# Designing a nanobody against CyaY

The target is the bacterial iron-sulfur cluster assembly protein CyaY: MNSHALDDSRYHTLADATFARIEQRLDDADLDFEVSGGVLTIEMDDGSKIILNRQPPVHEIWLAAKSGGFHFAWDGERWFSKRESASLDELLHRCIRLQGGPELGAP

The starting nanobody, numbered sequentially along its chain: QVQLQESGGGTVQPGGSLKLSCSAAPELFSRLRIMGWFRQAPGQEREFVAGILLIVGATYYADSVKGRFTISRDNAMNAVYLQMNSVKAEDTAVYYCAAGLRFGYVEEEKYYDYWGQGTQVTVSS

Modelled complex:
């Protein structure tokens, strides 16, 4: 029996912590980004963008990049995409690298 | 009310080219996150052809059209295009433009909120 099902309040707590951590990683890597209305937009040097946004009704985080769009759900330990068999941190790093960005430090 | 306006359909010879257009009102287009083209031949299920993640520019193609079709966007005209080159008889179908308000997997119809009425493409020898 799953006594730890994700509710709206816990979803927001986890998502907020995740976005704050990602913003710090981007800042440490000297990447430009802006946040507006719950959407994080990363501005790559080549003019391309990478977008992260919350999706509260389904308790997900969405990532959109030149290489594709990806959905992540909390699995009890991390934000994970079953379709891509990868975590949010892994795919974000991959997308940044593919669009000419730097290595990010460890999550 | 018509939310998406398709144009450009018609008859083309095998090996020829055709360009389809899909436009939306400016206020709708600014909110869209995905757009795509699907097609349906008589007696067949509607299938994905090509899609684009708006803003970020990622594009996707069904295997059957890769290398022959190109999807592109025109933000000034609030539109996307499907350039169809080297067309084949199996490309004959009604082509539908679709658009969605959220990012999602462009090949899956469930992510699309608006659908055009369809435009016929006929490849005849």
């Amino acid at each position: 029996m799953n006594s730890h099902a994700l509710d709206d309040s816990r979803y927001h707590t986890l998502a907020d912590a995740t976005f704050a951590r990602i913003e710090q990683r981007l800042d440490d890597a000297d990447l430009d980004f802006e946040v507006s209305g719950g959407v994080l937009t990363i501005e790559m040097d080549d003019g391309s963008k990478i977008i992260l946004n919350r999706q509260p009704p389904v308790h997900e985080i969405w990532l959109a990049a030149k290489s594709g769009g990806f959905h992540f759900a909390w699995d009890g330990e991390r934000w994970f995409s079953k379709r891509e068999s990868a975590s949010l941190d892994e795919l974000l790093h991959r997308c940044i690298r593919l669009q000419g960005g730097p290595e990010l430090g460890a999550p | 009310q018509v939310q998406l306006q398709e144009s450009g359909g018609g008859t083309v010879q095998p090996g020829g080219s055709l360009k389809l257009s899909c436009s939306a009102a400016p206020e709708l287009f600014s909110r869209l996150r995905i757009m795509g083209w699907f097609r349906q031949a008589p007696g067949q299920e509607r299938e994905f052809v090509a899609g684009i993640l708006l803003i970020v520019g990622a594009t996707y193609y069904a295997d059957s059209v890769k290398g022959r079709f190109t999807i592109s966007r025109d933000n000034a005209m609030n539109a996307v295009y499907l350039q169809m080159n080297s067309v084949k008889a199996e490309d004959t179908a009604v082509y539908y433009c679709a658009a969605g308000l959220r990012f999602g997997y462009v090949e899956e119809e469930k992510y699309y909120d608006y659908w055009g009425q369809g435009t016929q493409v006929t490849v005849s020898s």

Every structure here, and every gain, loss or tie in binding, is computed rather than measured.

## CDR2 and CDR3 against the target's strands

Suppose we introduce L53→V + F103→S into the starting binder, our first template. What happens to binding? It is predicted to fall sharply. In the template, binder L53 rests on target G68, and binder F103 lies against target I51, W62 and A64. The variant has no reliable docked position. Replacing a ring with a small polar group plausibly uncovers that hydrophobic patch, but the two swaps cannot be judged separately.

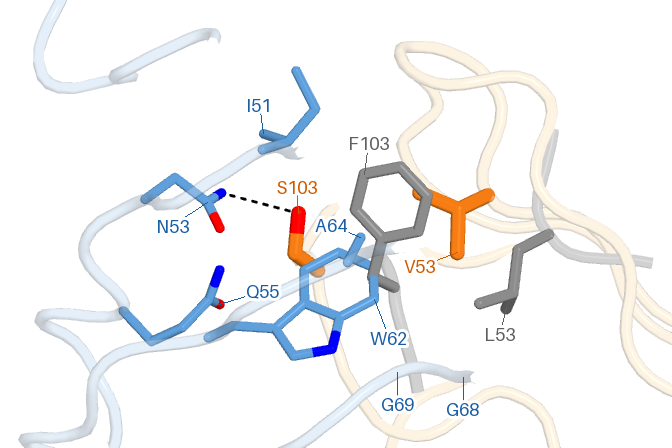
F103→S and L53→V near target I51, W62, A64 and G68, with old side chains gray, new ones orange and target residues blue. Each close-up shows one of several predicted models, with close polar atoms joined by dashes; the discussion ignores those that don't recur across predictions.

Is L53→F + F103→L harmful or helpful to the complex? Very harmful, by prediction. Both binder positions stay hydrophobic, yet the model no longer settles on an arrangement. Shape may matter as much as greasiness against target G68 and the I51 patch, though either swap could be responsible.

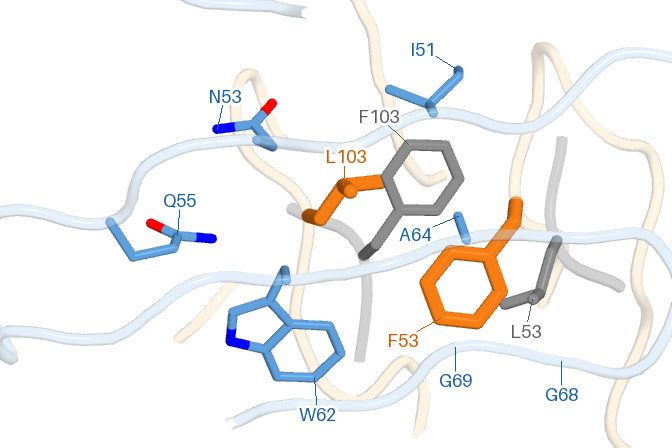
F103→L and L53→F near target I51, W62, A64 and G68.

If we make R102→Q, do we lose affinity? No, we are predicted to gain it. Binder R102 only grazes target Q55, whereas glutamine hydrogen-bonds to it. A shorter side chain without the positive charge seems to suit this spot. The variant becomes the template.

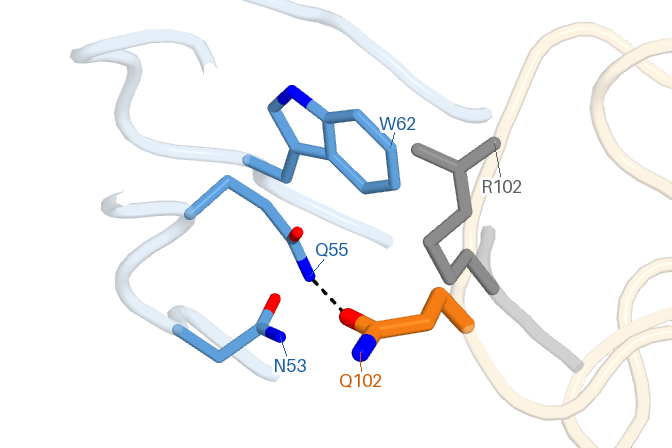
R102→Q beside target N53, Q55 and W62.

## CDR2 and the edges of the interface

Would the A58→F variant outcompete the template for the target? No, it is expected to lose badly. Binder A58 sits in light contact with target A65, K66, S67 and G68, and with phenylalanine there the docking becomes uncertain. A ring probably needs more room than this loop leaves.

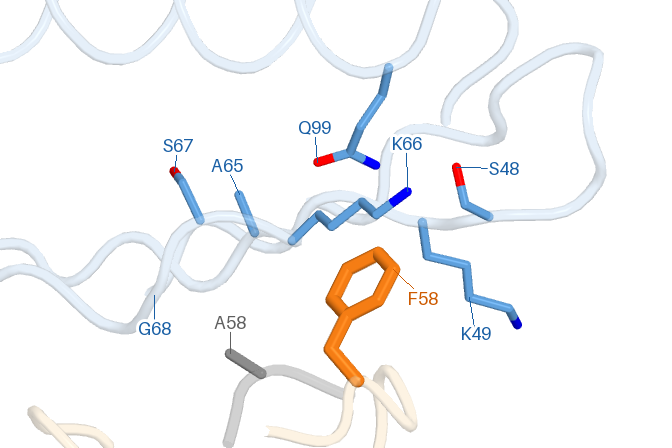
A58→F beside target A65, K66, S67 and G68.

What happens to binding with V56→Y + E107→Q? Predicted binding drops steeply. In the template, binder V56 nestles against target I51, A64 and A65, and binder E107 forms a salt bridge with target R83. The variant cannot be placed with confidence. Tyrosine may crowd the valine's niche, and glutamine lacks the charge for the bridge, but their shares of the loss are unknown.

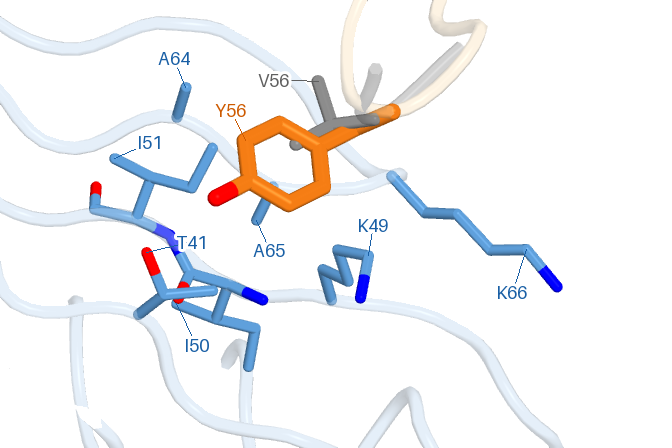
V56→Y, laid onto the earlier design's pose, near target I51, A64 and A65.

Does L53→R harm or help the complex? The prediction is that it does great harm. The template's leucine lies against target G68, while the arginine variant yields no trustworthy complex. Glycine offers no side chain to pair with, so a long, charged residue is probably hard to accommodate here.

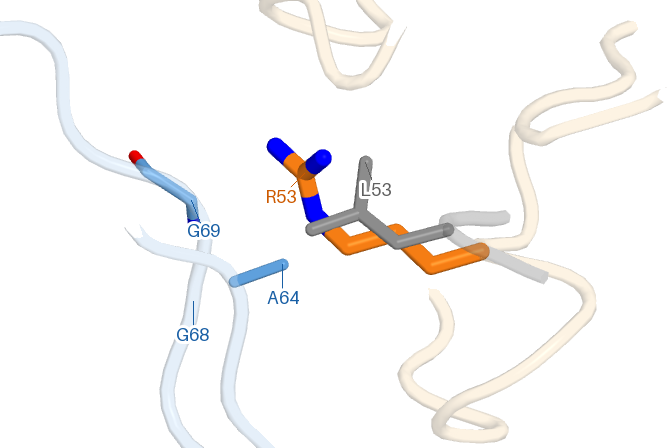
L53→R near target A64, G68 and G69.

Does Q102→N + E108→Q cost affinity? No, computed affinity rises. Binder N102 gives up the hydrogen bond to target Q55 and only brushes Q55 and W62. Binder E108, salt-bridged to target R83 in the starting design, is by now only in faint contact with it, as is Q108. These contacts do not explain the gain, and neither swap can claim it alone. Both enter the template.

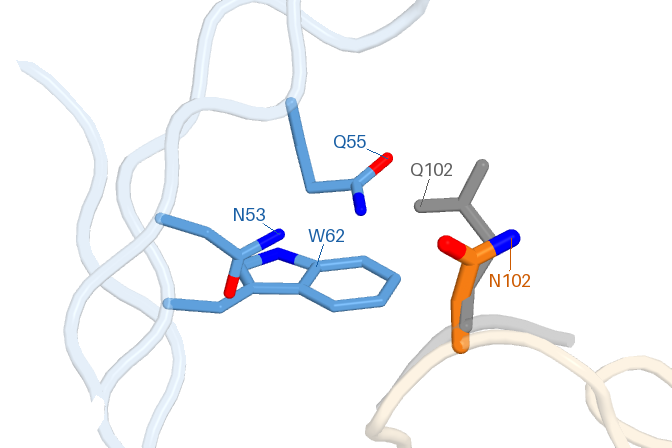
Q102→N beside target N53, Q55 and W62.

Would Y60→D beat the template in a contest for the target? Yes, the model suggests it would. Binder Y60 hydrogen-bonds to the backbone of target G69, while D60 makes no lasting contact. Meanwhile binder L53 shifts from target G68 to A64, and binder A58 settles against target K66. Removing the ring may let CDR2 seat itself better, which would outweigh the lost bond. D60 is carried forward.

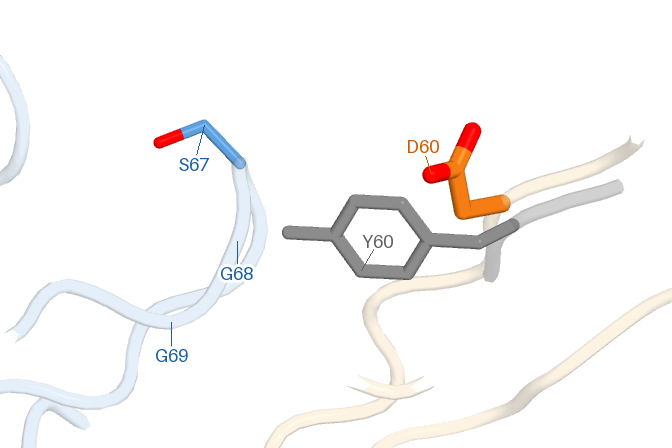
Y60→D near target S67, G68 and G69.

Suppose we now introduce A58→E. How does binding respond? It decreases greatly in the prediction. Binder A58 fits against target K66 and G68, and although glutamate might seem a natural partner for the lysine, no dependable binding mode emerges. Since phenylalanine also fares badly here, lack of space is the likeliest shared cause.

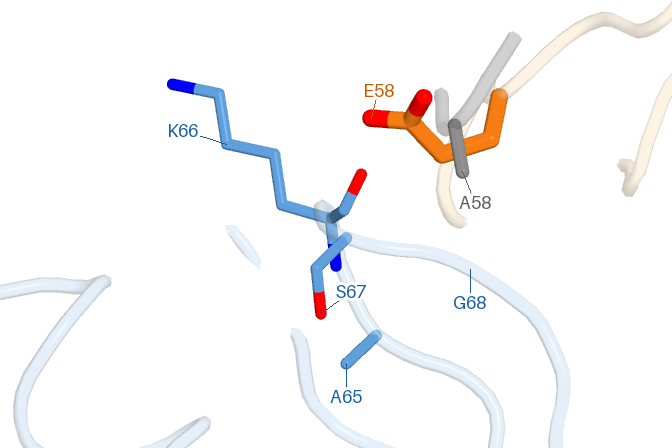
A58→E beside target A65, K66, S67 and G68.

## CDR3 along target W62, H71 and R83

Is G104→Y harmful or helpful? Strongly harmful, according to the model. Binder G104 just skims target W62 and H71, and tyrosine does make fuller contact with W62. However, binder Y111 loses W62, binder Y105 loses its hydrogen bond to the backbone of target H71, and binder L53 leaves target A64. The new ring appears to displace its neighbours, and glycine's flexibility may also be missed.

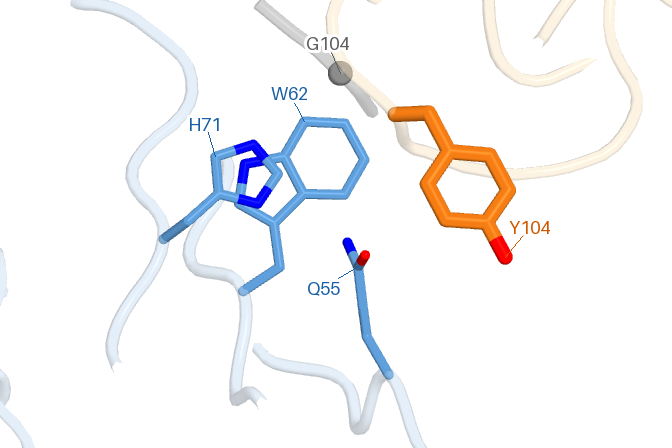
G104→Y near target Q55, W62 and H71.

If we make Y111→L, does affinity suffer? Yes, predicted affinity falls a long way. Binder Y111 lies against target W62 and H71, which leucine hardly reaches. Binder F103 also loses its backbone hydrogen bond to target H71, and binder L53 slips from target A64 back to G68. A new contact between binder Y105 and target F70 does not compensate. The broad ring at 111 probably helps hold the interface in register.

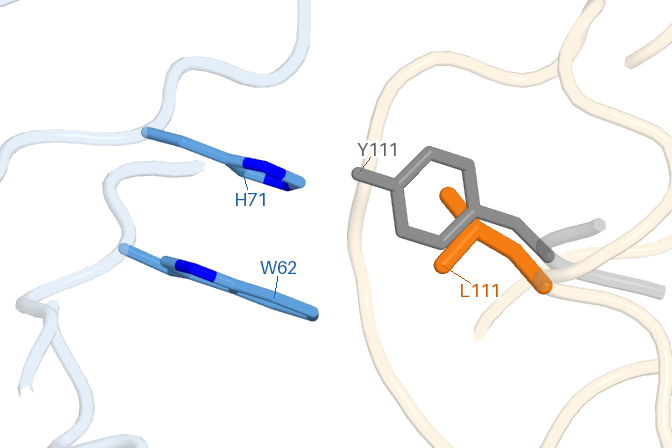
Y111→L beside target W62 and H71.

Would the N102→E variant outcompete the template? Yes, it is predicted to. Where asparagine only brushes target Q55 and W62, glutamate hydrogen-bonds to Q55 and leans on W62. Its extra methylene plausibly supplies the reach, and its carboxylate can accept a bond from the target's amide. That bond is unlikely to be the whole story, since the earlier paired swap improved while losing it. E102 joins the template.

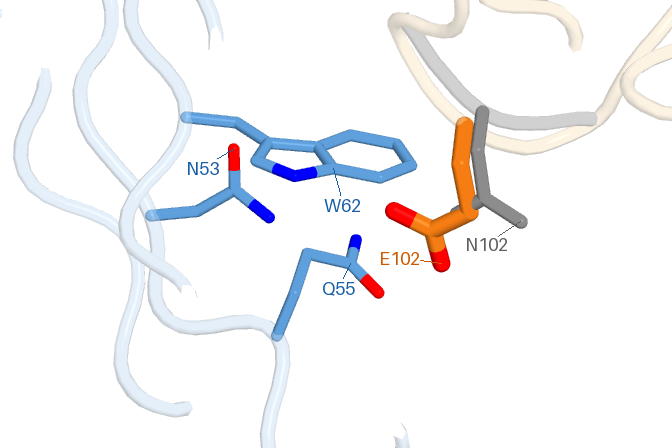
N102→E beside target N53, Q55 and W62.

What becomes of binding if we introduce Y105→W? Modelled binding weakens greatly. Both rings lie against target H71 and R83, but tyrosine hydrogen-bonds to the backbone of H71, whereas tryptophan bonds to that of target G69. Binder A58 also loses touch with target G68. The larger ring seems to move the anchoring point and disturb CDR2.

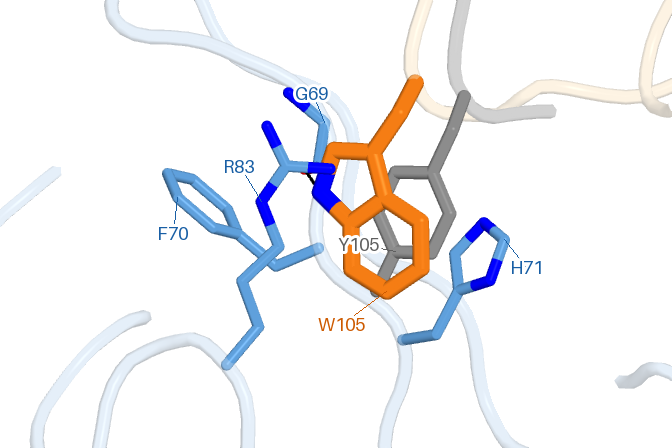
Y105→W near target G69, F70, H71 and R83.

Is F103→L, on its own, harmful or helpful? It is computed to be very harmful. In this template, binder F103 covers target I51 and A64, and its backbone hydrogen-bonds to target H71. Leucine keeps A64 and touches target W62, but loses I51 and the bond, while binder A58 parts from target G68. The flat ring apparently positions the loop in a way that a branched side chain cannot.

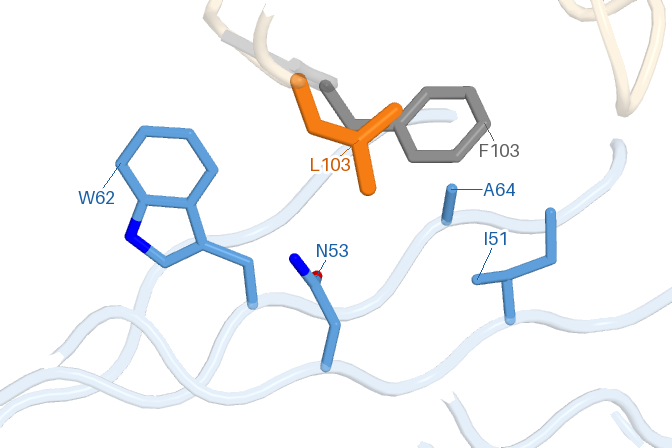
F103→L near target I51, N53, W62 and A64.

Do we lose affinity with Y105→S? Yes, a great deal is predicted to go. Tyrosine rests on target H71 and R83 and bonds to the H71 backbone, while the serine variant has no convincing docked structure. Serine keeps a hydroxyl but lacks the ring and its reach. Taken with tryptophan, this suggests the site suits tyrosine's particular dimensions.

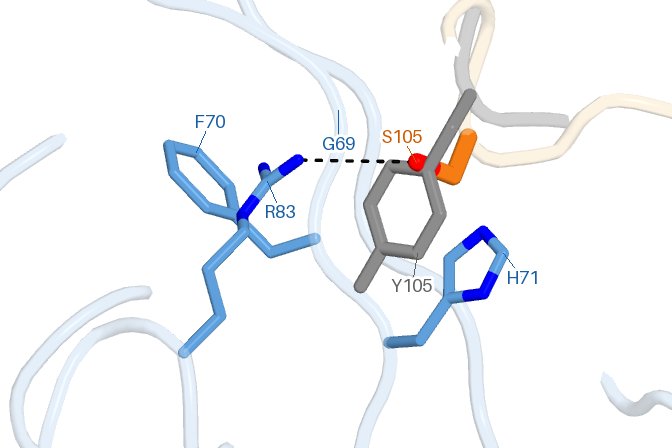
Y105→S near target G69, F70, H71 and R83.

Could L53→F + Y111→T outcompete the template? No, it would be expected to lose heavily. The swaps alter the binder's contact with target A64 at position 53 and with target W62 and H71 at position 111, and the model can no longer dock the nanobody reliably. Losing the tyrosine could be enough, as the leucine variant at 111 suggests, so the effect of F53 remains unresolved.

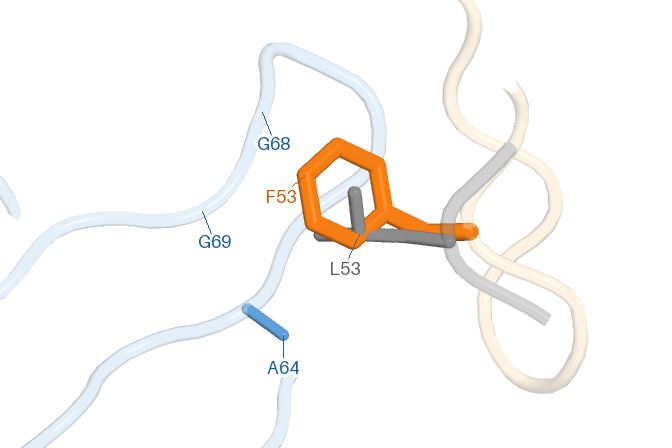
L53→F near target A64, G68 and G69.

Suppose we introduce Q108→F. What happens to binding? In the prediction it stays about the same. Glutamine and phenylalanine both make only glancing contact with target R83, so this binder position probably lies too far out for the ring to matter. The template keeps Q108.

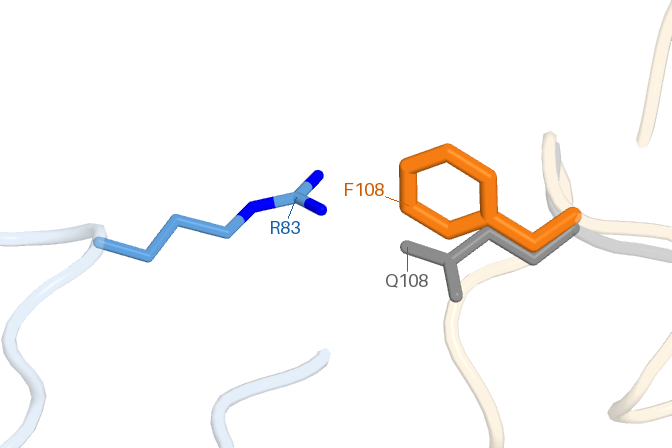
Q108→F near target R83.

Does Y111→E harm or help the complex? It is predicted to harm it severely. Glutamate keeps little of tyrosine's contact with target W62 and H71. Binder F103 and Y105 both lose their hydrogen bonds to target H71, and binder A58 loses target G68. As with leucine, removing the ring seems to loosen contacts well beyond position 111.

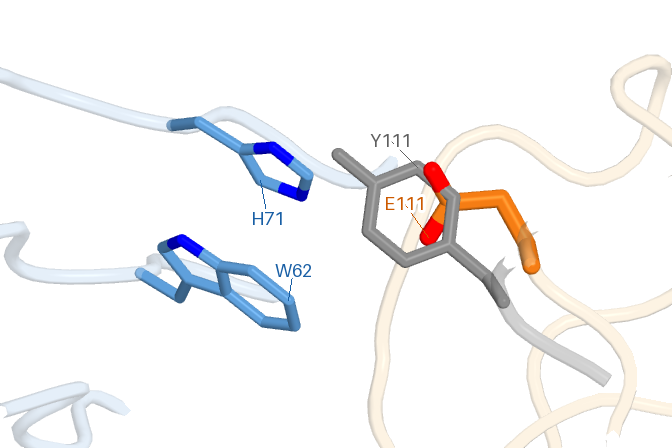
Y111→E beside target W62 and H71.

## The whole complex

The best design overall carries Y60→D + R102→E + E108→Q relative to the start. It is predicted to bind far better than the starting nanobody, and its interface is modelled with confidence.

Its sequence is: QVQLQESGGGTVQPGGSLKLSCSAAPELFSRLRIMGWFRQAPGQEREFVAGILLIVGATDYADSVKGRFTISRDNAMNAVYLQMNSVKAEDTAVYYCAAGLEFGYVEQEKYYDYWGQGTQVTVSS

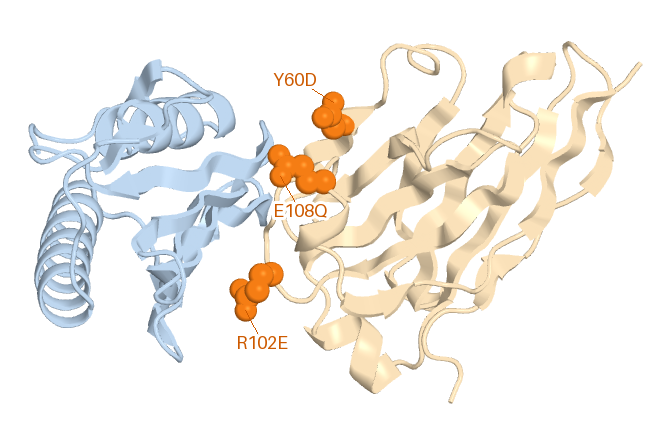
The final complex, with the target pale blue, the binder pale orange and the side chains that differ from the start as orange spheres.

## What CyaY wants from a binder

The predictions favor three aromatic residues in CDR3. Binder F103 covers target I51 and A64, Y105 lies against target H71 and R83, and Y111 spans target W62 and H71. The first two also hydrogen-bond to H71. Every replacement tried for these rings lowers predicted binding greatly, even a hydrophobic or aromatic one. Between them, glycine at 104 is much preferred to tyrosine.

In CDR2, the predictions favor aliphatic side chains that fit closely: L53 against target A64, I55 against target K49 and I51, V56 against target I51, A64 and A65, and a small A58 against target K66 and G68. Avoid arginine at 53 and bulk at 58. The case for V56 rests on a paired swap, and I55 is untested.

Around this core, the predictions favor glutamate at binder position 102, reaching target Q55 and W62, and aspartate over tyrosine at 60, where freeing CDR2 seems worth a hydrogen bond. Binder E107 keeps its salt bridge to target R83, though it is never changed alone, while position 108 accepts glutamine and phenylalanine about equally. Above all, avoid adding one contact at the expense of those that hold both loops in place.